# Reading a nanobody interface on a CoA-binding protein

The target is a CoA-binding domain-containing protein from Ruminiclostridium sufflavum, possibly a single domain of it: MSGEKLLEEEMLEKRVWAVVGANQDPEKFGNRIYNKLKARGYEVYPVNPMYESIDGDKCYKDLSSLPVLPDVIDMVVSPKRGKAFIDEAASLGIRYIWLQPGTHDGGILKQIDELELQGVQACVLVALR

The starting binder is a nanobody of 122 residues: QVQLVETGGGLVQAGGSLRLSCAASGNISGYIIKGWYRQAPGKQRELVAAIFIDGQPLYADSVQGRFTISRDNAKNAVYLQMNSLTPEDTAVYFCNAERPADEDTWEHTNYWGQGTQVTVSS

The predicted pose of the binder on its target:
Amino acid sequence: MSGEKLLEEEMLEKRVWAVVGANQDPEKFGNRIYNKLKARGYEVYPVNPMYESIDGDKCYKDLSSLPVLPDVIDMVVSPKRGKAFIDEAASLGIRYIWLQPGTHDGGILKQIDELELQGVQACVLVALR
Amino acid sequence: QVQLVETGGGLVQAGGSLRLSCAASGNISGYIIKGWYRQAPGKQRELVAAIFIDGQPLYADSVQGRFTISRDNAKNAVYLQMNSLTPEDTAVYFCNAERPADEDTWEHTNYWGQGTQVTVSS
């Protein structure tokens, strides 16, 4: 089992998640990811400044506005938009970053390394099957 | 802006096979998700299969083991091999590609083909 796979399994054992890039459209994977985590019993908070609610749940503009500190940040936004959220996560003491497909580049990976965060590149829809 | 065109639909007997192809007008290798959805009359459009940028597939439970999604990044193409077809597979099949959000949007952008009819006779 690779070191990244072991980290992936460790992160999936964490209870509280924030999904940055959750959305309202069930034909988009940001909605599917949010709902998959909820269906599997995680405590999940949607973060997207575009919305006040997602599927009847309150949606938050940023990580600082969340009512609890999440253990894992599930990134579902482009690298450009993700940079600020990773900085915010680090400033709040959040150490685990789950990078969905399409959310990372060399800059994001370098940022995670420099901030001494722990990140994986994986998809929860695959990992939780 | 990318256009998706499906081919390979048609009429087939139960137990038969079809191969759907989706040709993109431009480079979709960097798109995070490519997939197939289907819509039967009177039903909501549902995910059939997806392939992620890293090549991992995801299937709806109803097609697991019978359908196989694949891609050819050099040809900007996505394929769906459908085996052991039943009348319940009758639907319009749509190719889908999801591009990461850019500077103008917070959300990934979905592109859809026009659809191709698959009819499975009993």

The target site includes a stretch from Asn23 to Arg32, a loop from Asn48 to Tyr51, the region from Val76 to Phe85, and a patch around Pro101, Cys123 and Val126. Numbering runs sequentially along each chain, without an antibody scheme. All structures and binding effects here are model predictions, and experiments might show otherwise.

Each round swaps residues in the template, meaning the best design so far.

## The CDR3 loop and position 52

What does E98V, in the binder's CDR3, do in round 1?

Prediction: The modelled interface deteriorates sharply. Glu98 only grazes the target's Lys28 and Phe29, yet with valine the binder finds no reliable placement. Such light contacts do not explain so large a loss.

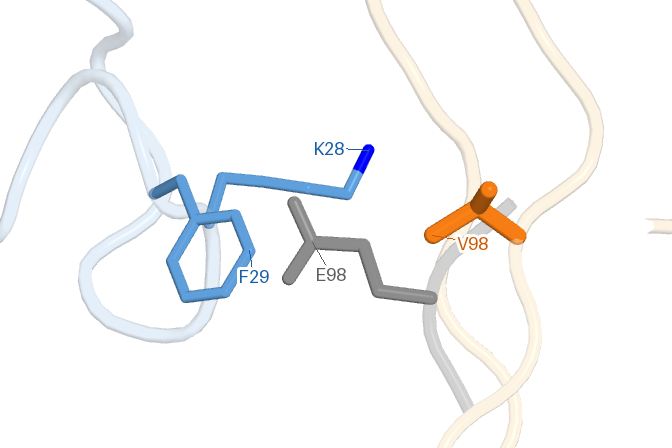
E98V beside target Lys28 and Phe29, with the old side chain gray, the new one orange and target residues blue. Throughout, dashed lines are the polar contacts of just the one model drawn; only those that persist from model to model count as bonds in the text.

How does F52L, in CDR2, fare in round 2?

Prediction: The calculation disfavors it. Phe52 rests against the target's Phe29, Pro101, Cys123 and Val126, while the leucine variant cannot be placed with confidence. Leucine is also hydrophobic, but its shape may suit this patch less well.

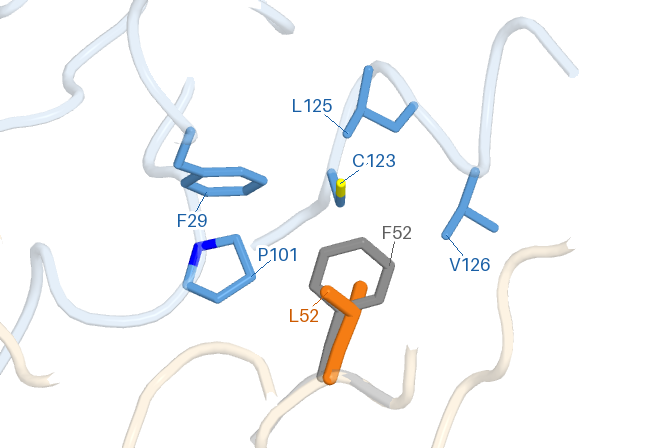
F52L with target Phe29, Pro101, Cys123 and Val126.

What follows from shortening a CDR3 acid with E107D in round 3?

Prediction: The modelled interface improves, and this becomes the template. Glu107 forms a salt bridge with target Lys28 and both touches and hydrogen-bonds to Tyr51. Aspartate instead hydrogen-bonds to Asn23 and Tyr51, suggesting that a shorter reach suits these polar groups.

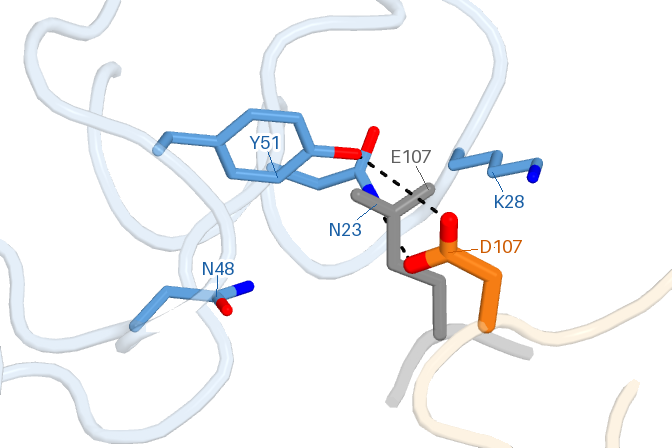
E107D among target Asn23, Lys28, Asn48 and Tyr51.

Round 4 reverses a CDR3 charge with E98R. What happens?

Prediction: The variant is predicted to bind much more weakly. Glutamate's light contact with target Glu27, Lys28 and Phe29 gives way to an uncertain placement. Since neutral valine also fares badly, repulsion from Lys28 cannot be the whole explanation.

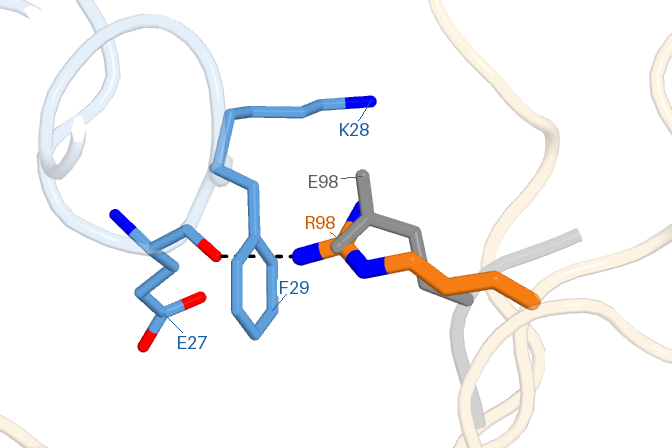
E98R near target Glu27, Lys28 and Phe29.

And P100T, also in CDR3, in round 5?

Prediction: The calculation favors it, so it joins the template. Proline has no consistent partner, and threonine merely brushes target Gly102. Elsewhere, binder Ile32 gains contact with Phe29 and Glu98 settles against Lys28 and Phe29, although Asp107 loses its bond to Asn23. Removing proline's backbone constraint may let the loop sit better.

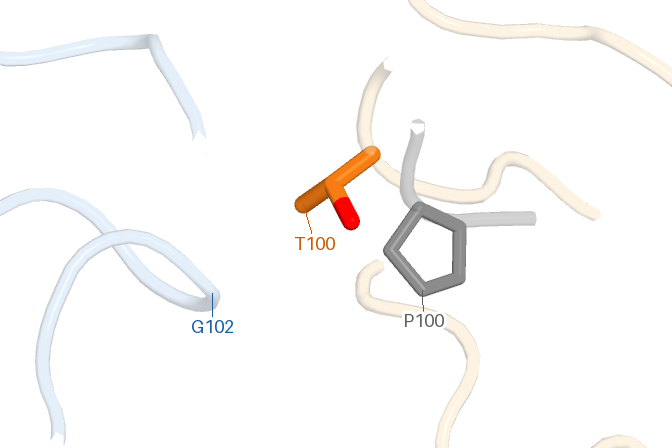
P100T beside target Gly102.

What does adding a hydroxyl through F52Y do in round 6?

Prediction: The modelled interface deteriorates greatly. Tyrosine keeps the target's Cys123 and Val126 but loses Phe29 and Pro101. This largely nonpolar patch probably accommodates the hydroxyl poorly.

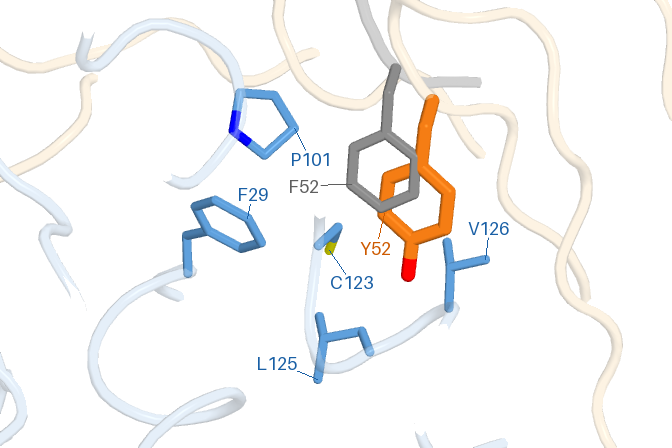
F52Y with target Phe29, Pro101, Cys123 and Val126.

## Across the three binding loops

Round 7 combines I32V in CDR1, F52N in CDR2 and W106V in CDR3. What is the result?

Prediction: The set is strongly disfavored by the calculation, with no dependable placement. In the template, Ile32 touches target Phe29, Phe52 covers its nonpolar patch, and Trp106 lies against Asn48, Pro49, Met50, Val77, Arg81 and Phe85. Losing both aromatic side chains plausibly costs much packing, but no single swap can be blamed.

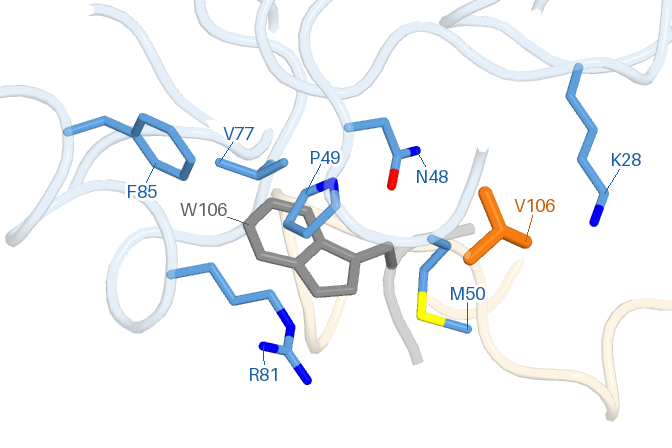
W106V laid onto the template's pose, with target Pro49, Met50, Val77, Arg81 and Phe85.

What about P57I in CDR2, with E98F and H108F in CDR3, in round 8?

Prediction: Weaker binding is expected. Position 57 stays peripheral, shifting from target Arg129 to Val126. Phe98 still touches Phe29 but lacks glutamate's hydrogen bond to its backbone and the contact with Lys28. Phe108 keeps a backbone bond to Lys28 but loses histidine's contact with Phe29 and bond to the Val76 backbone. The missing polar bonds may matter, though the swaps are not separated.

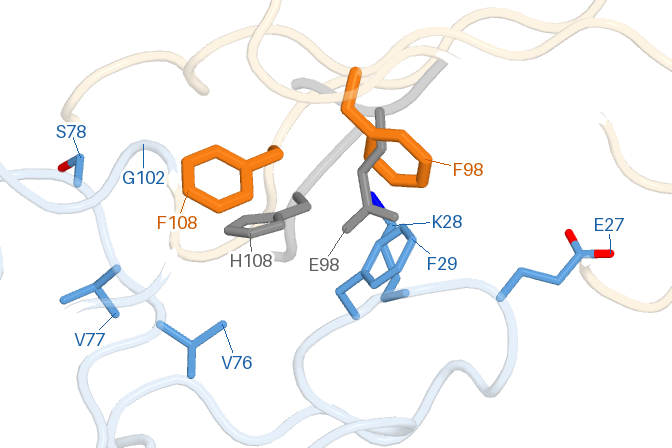
H108F and E98F near target Lys28, Phe29 and Val76.

How does N110S, late in CDR3, fare in round 9?

Prediction: The modelled interface deteriorates. Asn110 hydrogen-bonds to the backbone of target Glu27, whereas serine only skims Lys28 and is probably too short to make that bond. Binder Ile32 and His108 also lose contact with Phe29.

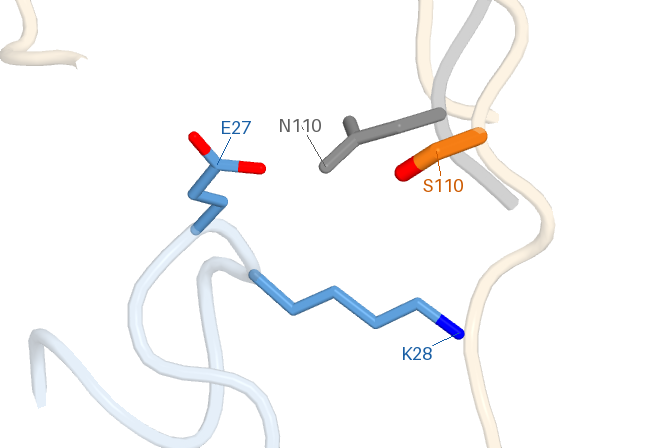
N110S beside target Glu27 and Lys28.

Round 10 brings I32V, P57K and W106Y together. How do they do?

Prediction: This variant is predicted to bind more tightly, and all three swaps enter the template. Position 32 moves from target Phe29 to Gly102, and position 57 from the fringe of Arg129 to that of Val126. Tyr106 keeps tryptophan's partners except Asn48 and adds a hydrogen bond to Arg81. Binder Asp107 also gains a salt bridge with Lys28 and contact with Met50. The credit belongs to the set.

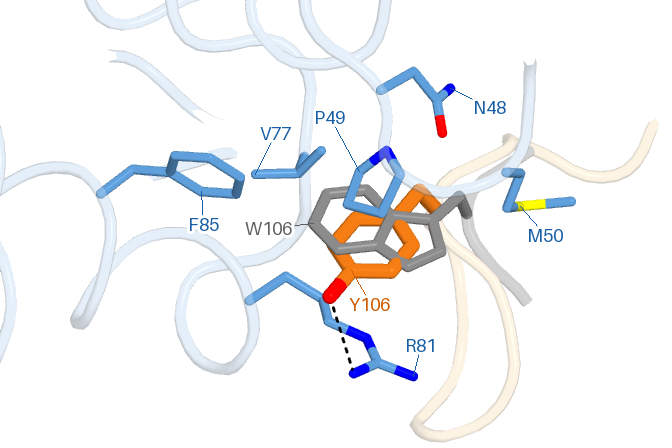
W106Y among target Pro49, Met50, Val77, Arg81 and Phe85.

## Positions 106 and 107 in CDR3

What does the bulkier D107W do in round 11?

Prediction: The calculation strongly disfavors it. Asp107 nestles against target Asn23, Met50 and Tyr51, pairs with Lys28 and hydrogen-bonds to Asn48 and Tyr51. Tryptophan retains only Met50, apparently unable to replace this polar network.

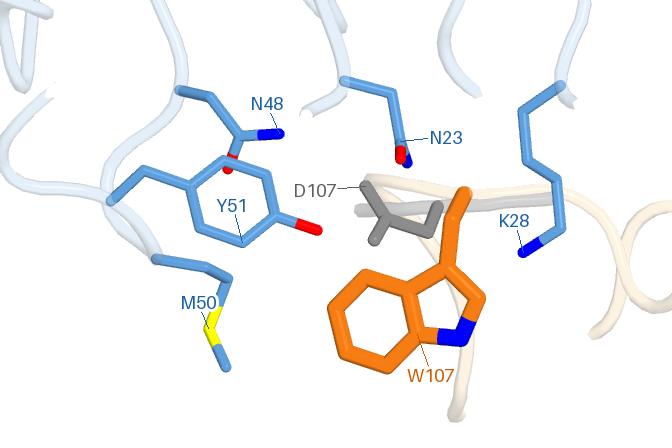
D107W with target Asn23, Lys28, Asn48, Met50 and Tyr51.

Round 12 restores tryptophan with Y106W. Does it matter?

Prediction: The modelled interface is about as good, and the template keeps tyrosine. Both rings contact target Pro49, Met50, Val77, Arg81 and Phe85, though tryptophan lacks the hydrogen bond to Arg81. Aromatic packing seems to be what counts, and tyrosine alone is unlikely to explain round 10.

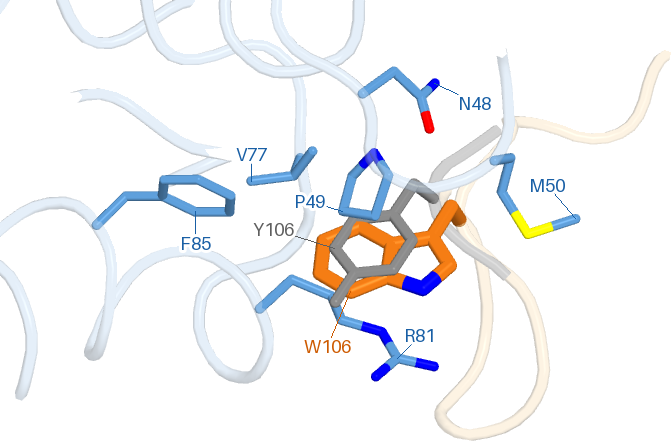
Y106W among target Pro49, Met50, Val77, Arg81 and Phe85.

## CDR2 and the polar side of CDR3

How does F52I fare in round 13?

Prediction: The calculation has no clear preference, so Phe52 stays. Isoleucine keeps only Pro101 of phenylalanine's target partners, while binder Gln56 gains Val126 and Glu98 gains Lys28. A ring is therefore not essential, but the contacts do not explain why isoleucine is tolerated and leucine is not.

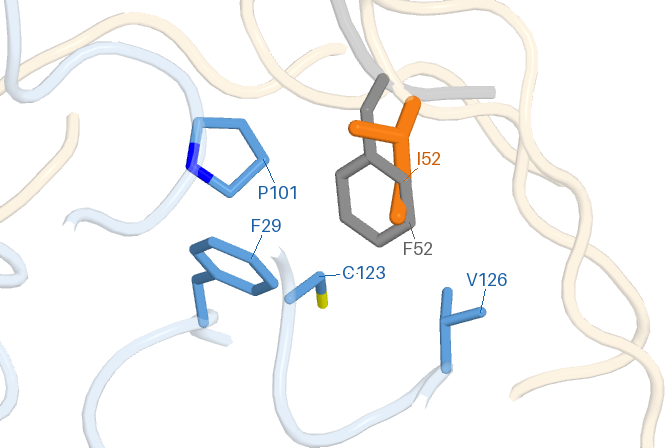
F52I with target Phe29, Pro101, Cys123 and Val126.

What does removing a charge with K57Q do in round 14?

Prediction: Expected binding is essentially unchanged, and Lys57 remains. Either side chain only grazes target Val126, so the charge seems to contribute little.

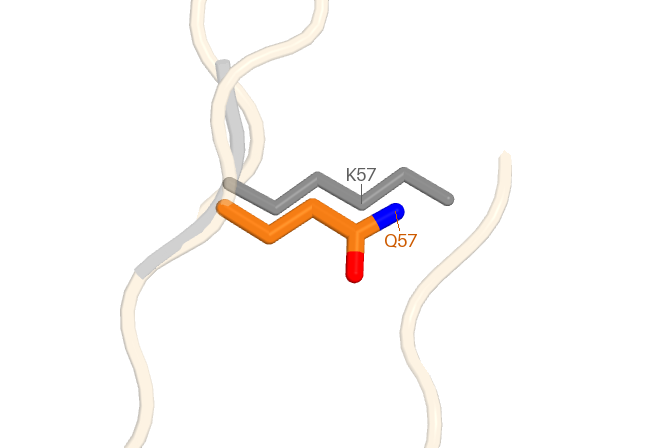
K57Q, with no target residue close enough to be drawn.

What about D54Y, in CDR2, in round 15?

Prediction: The modelled interface deteriorates markedly. Asp54 lightly touches target Pro101, while tyrosine lies against target His104 instead. Binder Thr105 loses its backbone bond to Arg81, hinting that the large ring disturbs how the binder sits.

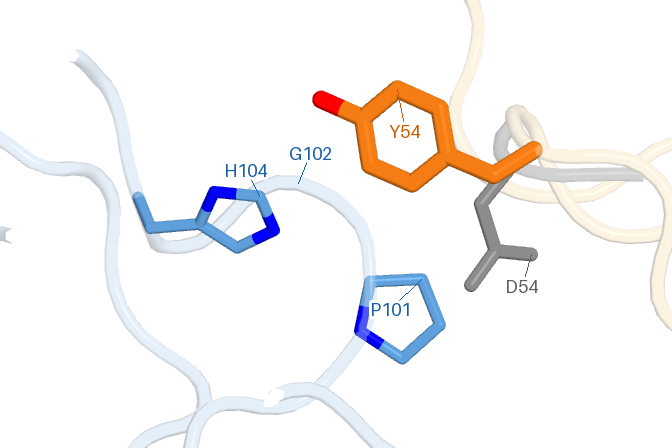
D54Y near target Pro101, Gly102 and His104.

Round 16 lengthens the CDR3 acid again with D107E. What follows?

Prediction: The variant is predicted to bind more weakly. Glutamate keeps target Asn23, Lys28 and Tyr51 but loses the contact with Met50 and the hydrogen bond to Asn48. As in round 3, length appears to matter when the charge is the same.

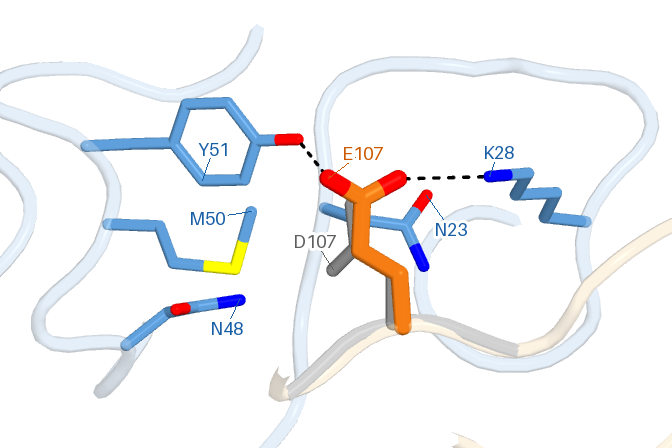
D107E with target Asn23, Lys28, Asn48, Met50 and Tyr51.

How do V32I, F52D and D54A fare together in round 17?

Prediction: They are heavily disfavored by the calculation, and the binder's placement becomes uncertain. In the template, Val32 meets target Gly102, Phe52 fills its patch and Asp54 skims Pro101. A charge in the nonpolar patch is a plausible cause, though it is not tested alone.

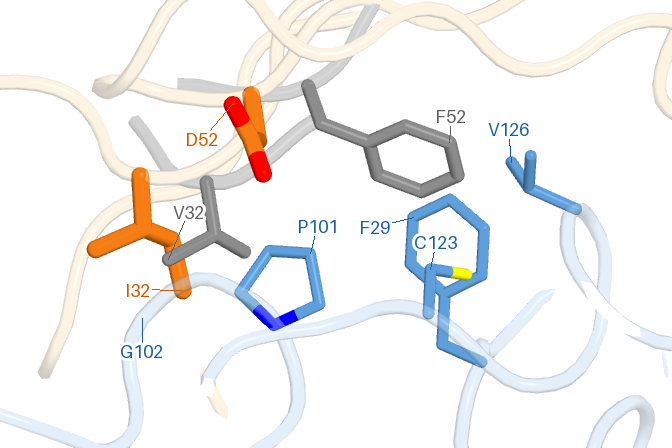
F52D and V32I near target Phe29, Pro101, Gly102, Cys123 and Val126.

What does turning an acid into an amide with D54N do in round 18?

Prediction: The modelled interface improves, and the swap is kept. Asparagine sits against target Pro101, which aspartate only brushes. Binder Leu47 and Ala50 gain Phe29, and Gln56 gains Ala122. These gains come despite losing Phe52's contact with Val126, Tyr106's bond to Arg81 and Asp107's salt bridge. A compact, neutral side chain may be easier to bury beside proline.

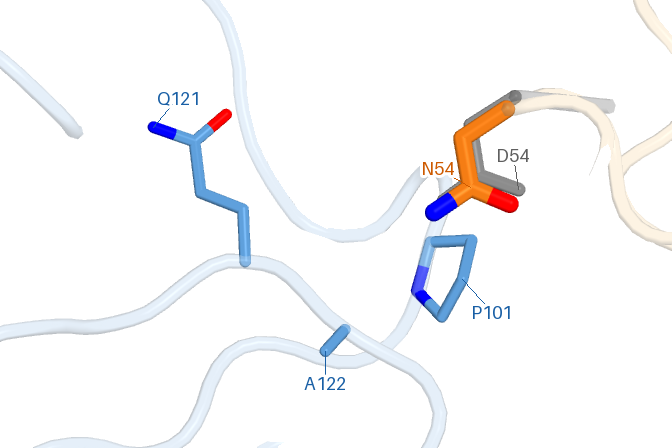
D54N with target Pro101, Gln121 and Ala122.

## What this target wants

The best design is the one from round 18, carrying I32V, D54N, P57K, P100T, W106Y and E107D. The calculation favors it greatly over the start and models its interface with confidence.

Its sequence is: QVQLVETGGGLVQAGGSLRLSCAASGNISGYVIKGWYRQAPGKQRELVAAIFINGQKLYADSVQGRFTISRDNAKNAVYLQMNSLTPEDTAVYFCNAERTADEDTYDHTNYWGQGTQVTVSS

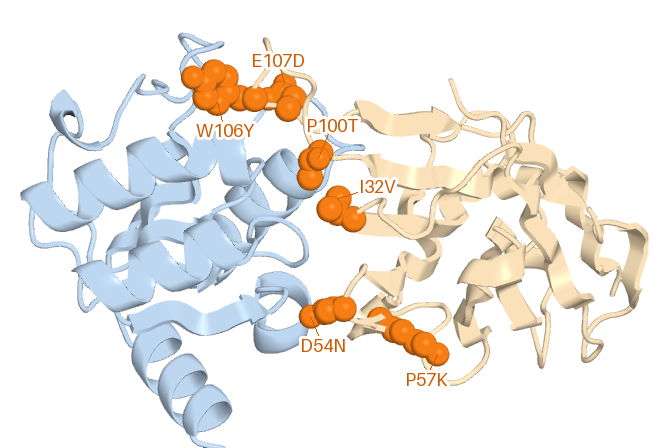
The final complex, with the target pale blue, the binder pale orange and side chains that differ from the start as orange spheres.

The predictions favor nonpolar packing at two binder positions. Position 52 faces target Phe29, Pro101 and Cys123 and suits phenylalanine, with isoleucine comparable. Position 106 takes tyrosine or tryptophan against Pro49, Met50, Val77, Arg81 and Phe85.

Around these, they favor precisely sized polar residues in the binder: Asp107 for target Asn48 and Tyr51, Asn110 for the Glu27 backbone, and Asn54 beside Pro101. Glu98 is preferred to its tested replacements despite modest contacts, and threonine to proline at 100. Position 57 accepts lysine or glutamine. The binder's Tyr37, Arg45 and Trp112 engage target Glu27, and its Glu103 pairs with Lys80, but these positions are untested.

The calculations argue against leucine or tyrosine at 52, and probably polar residues there generally. They also disfavor valine or arginine at 98, serine at 110, glutamate at 107, and a bulky ring at 54 or 107.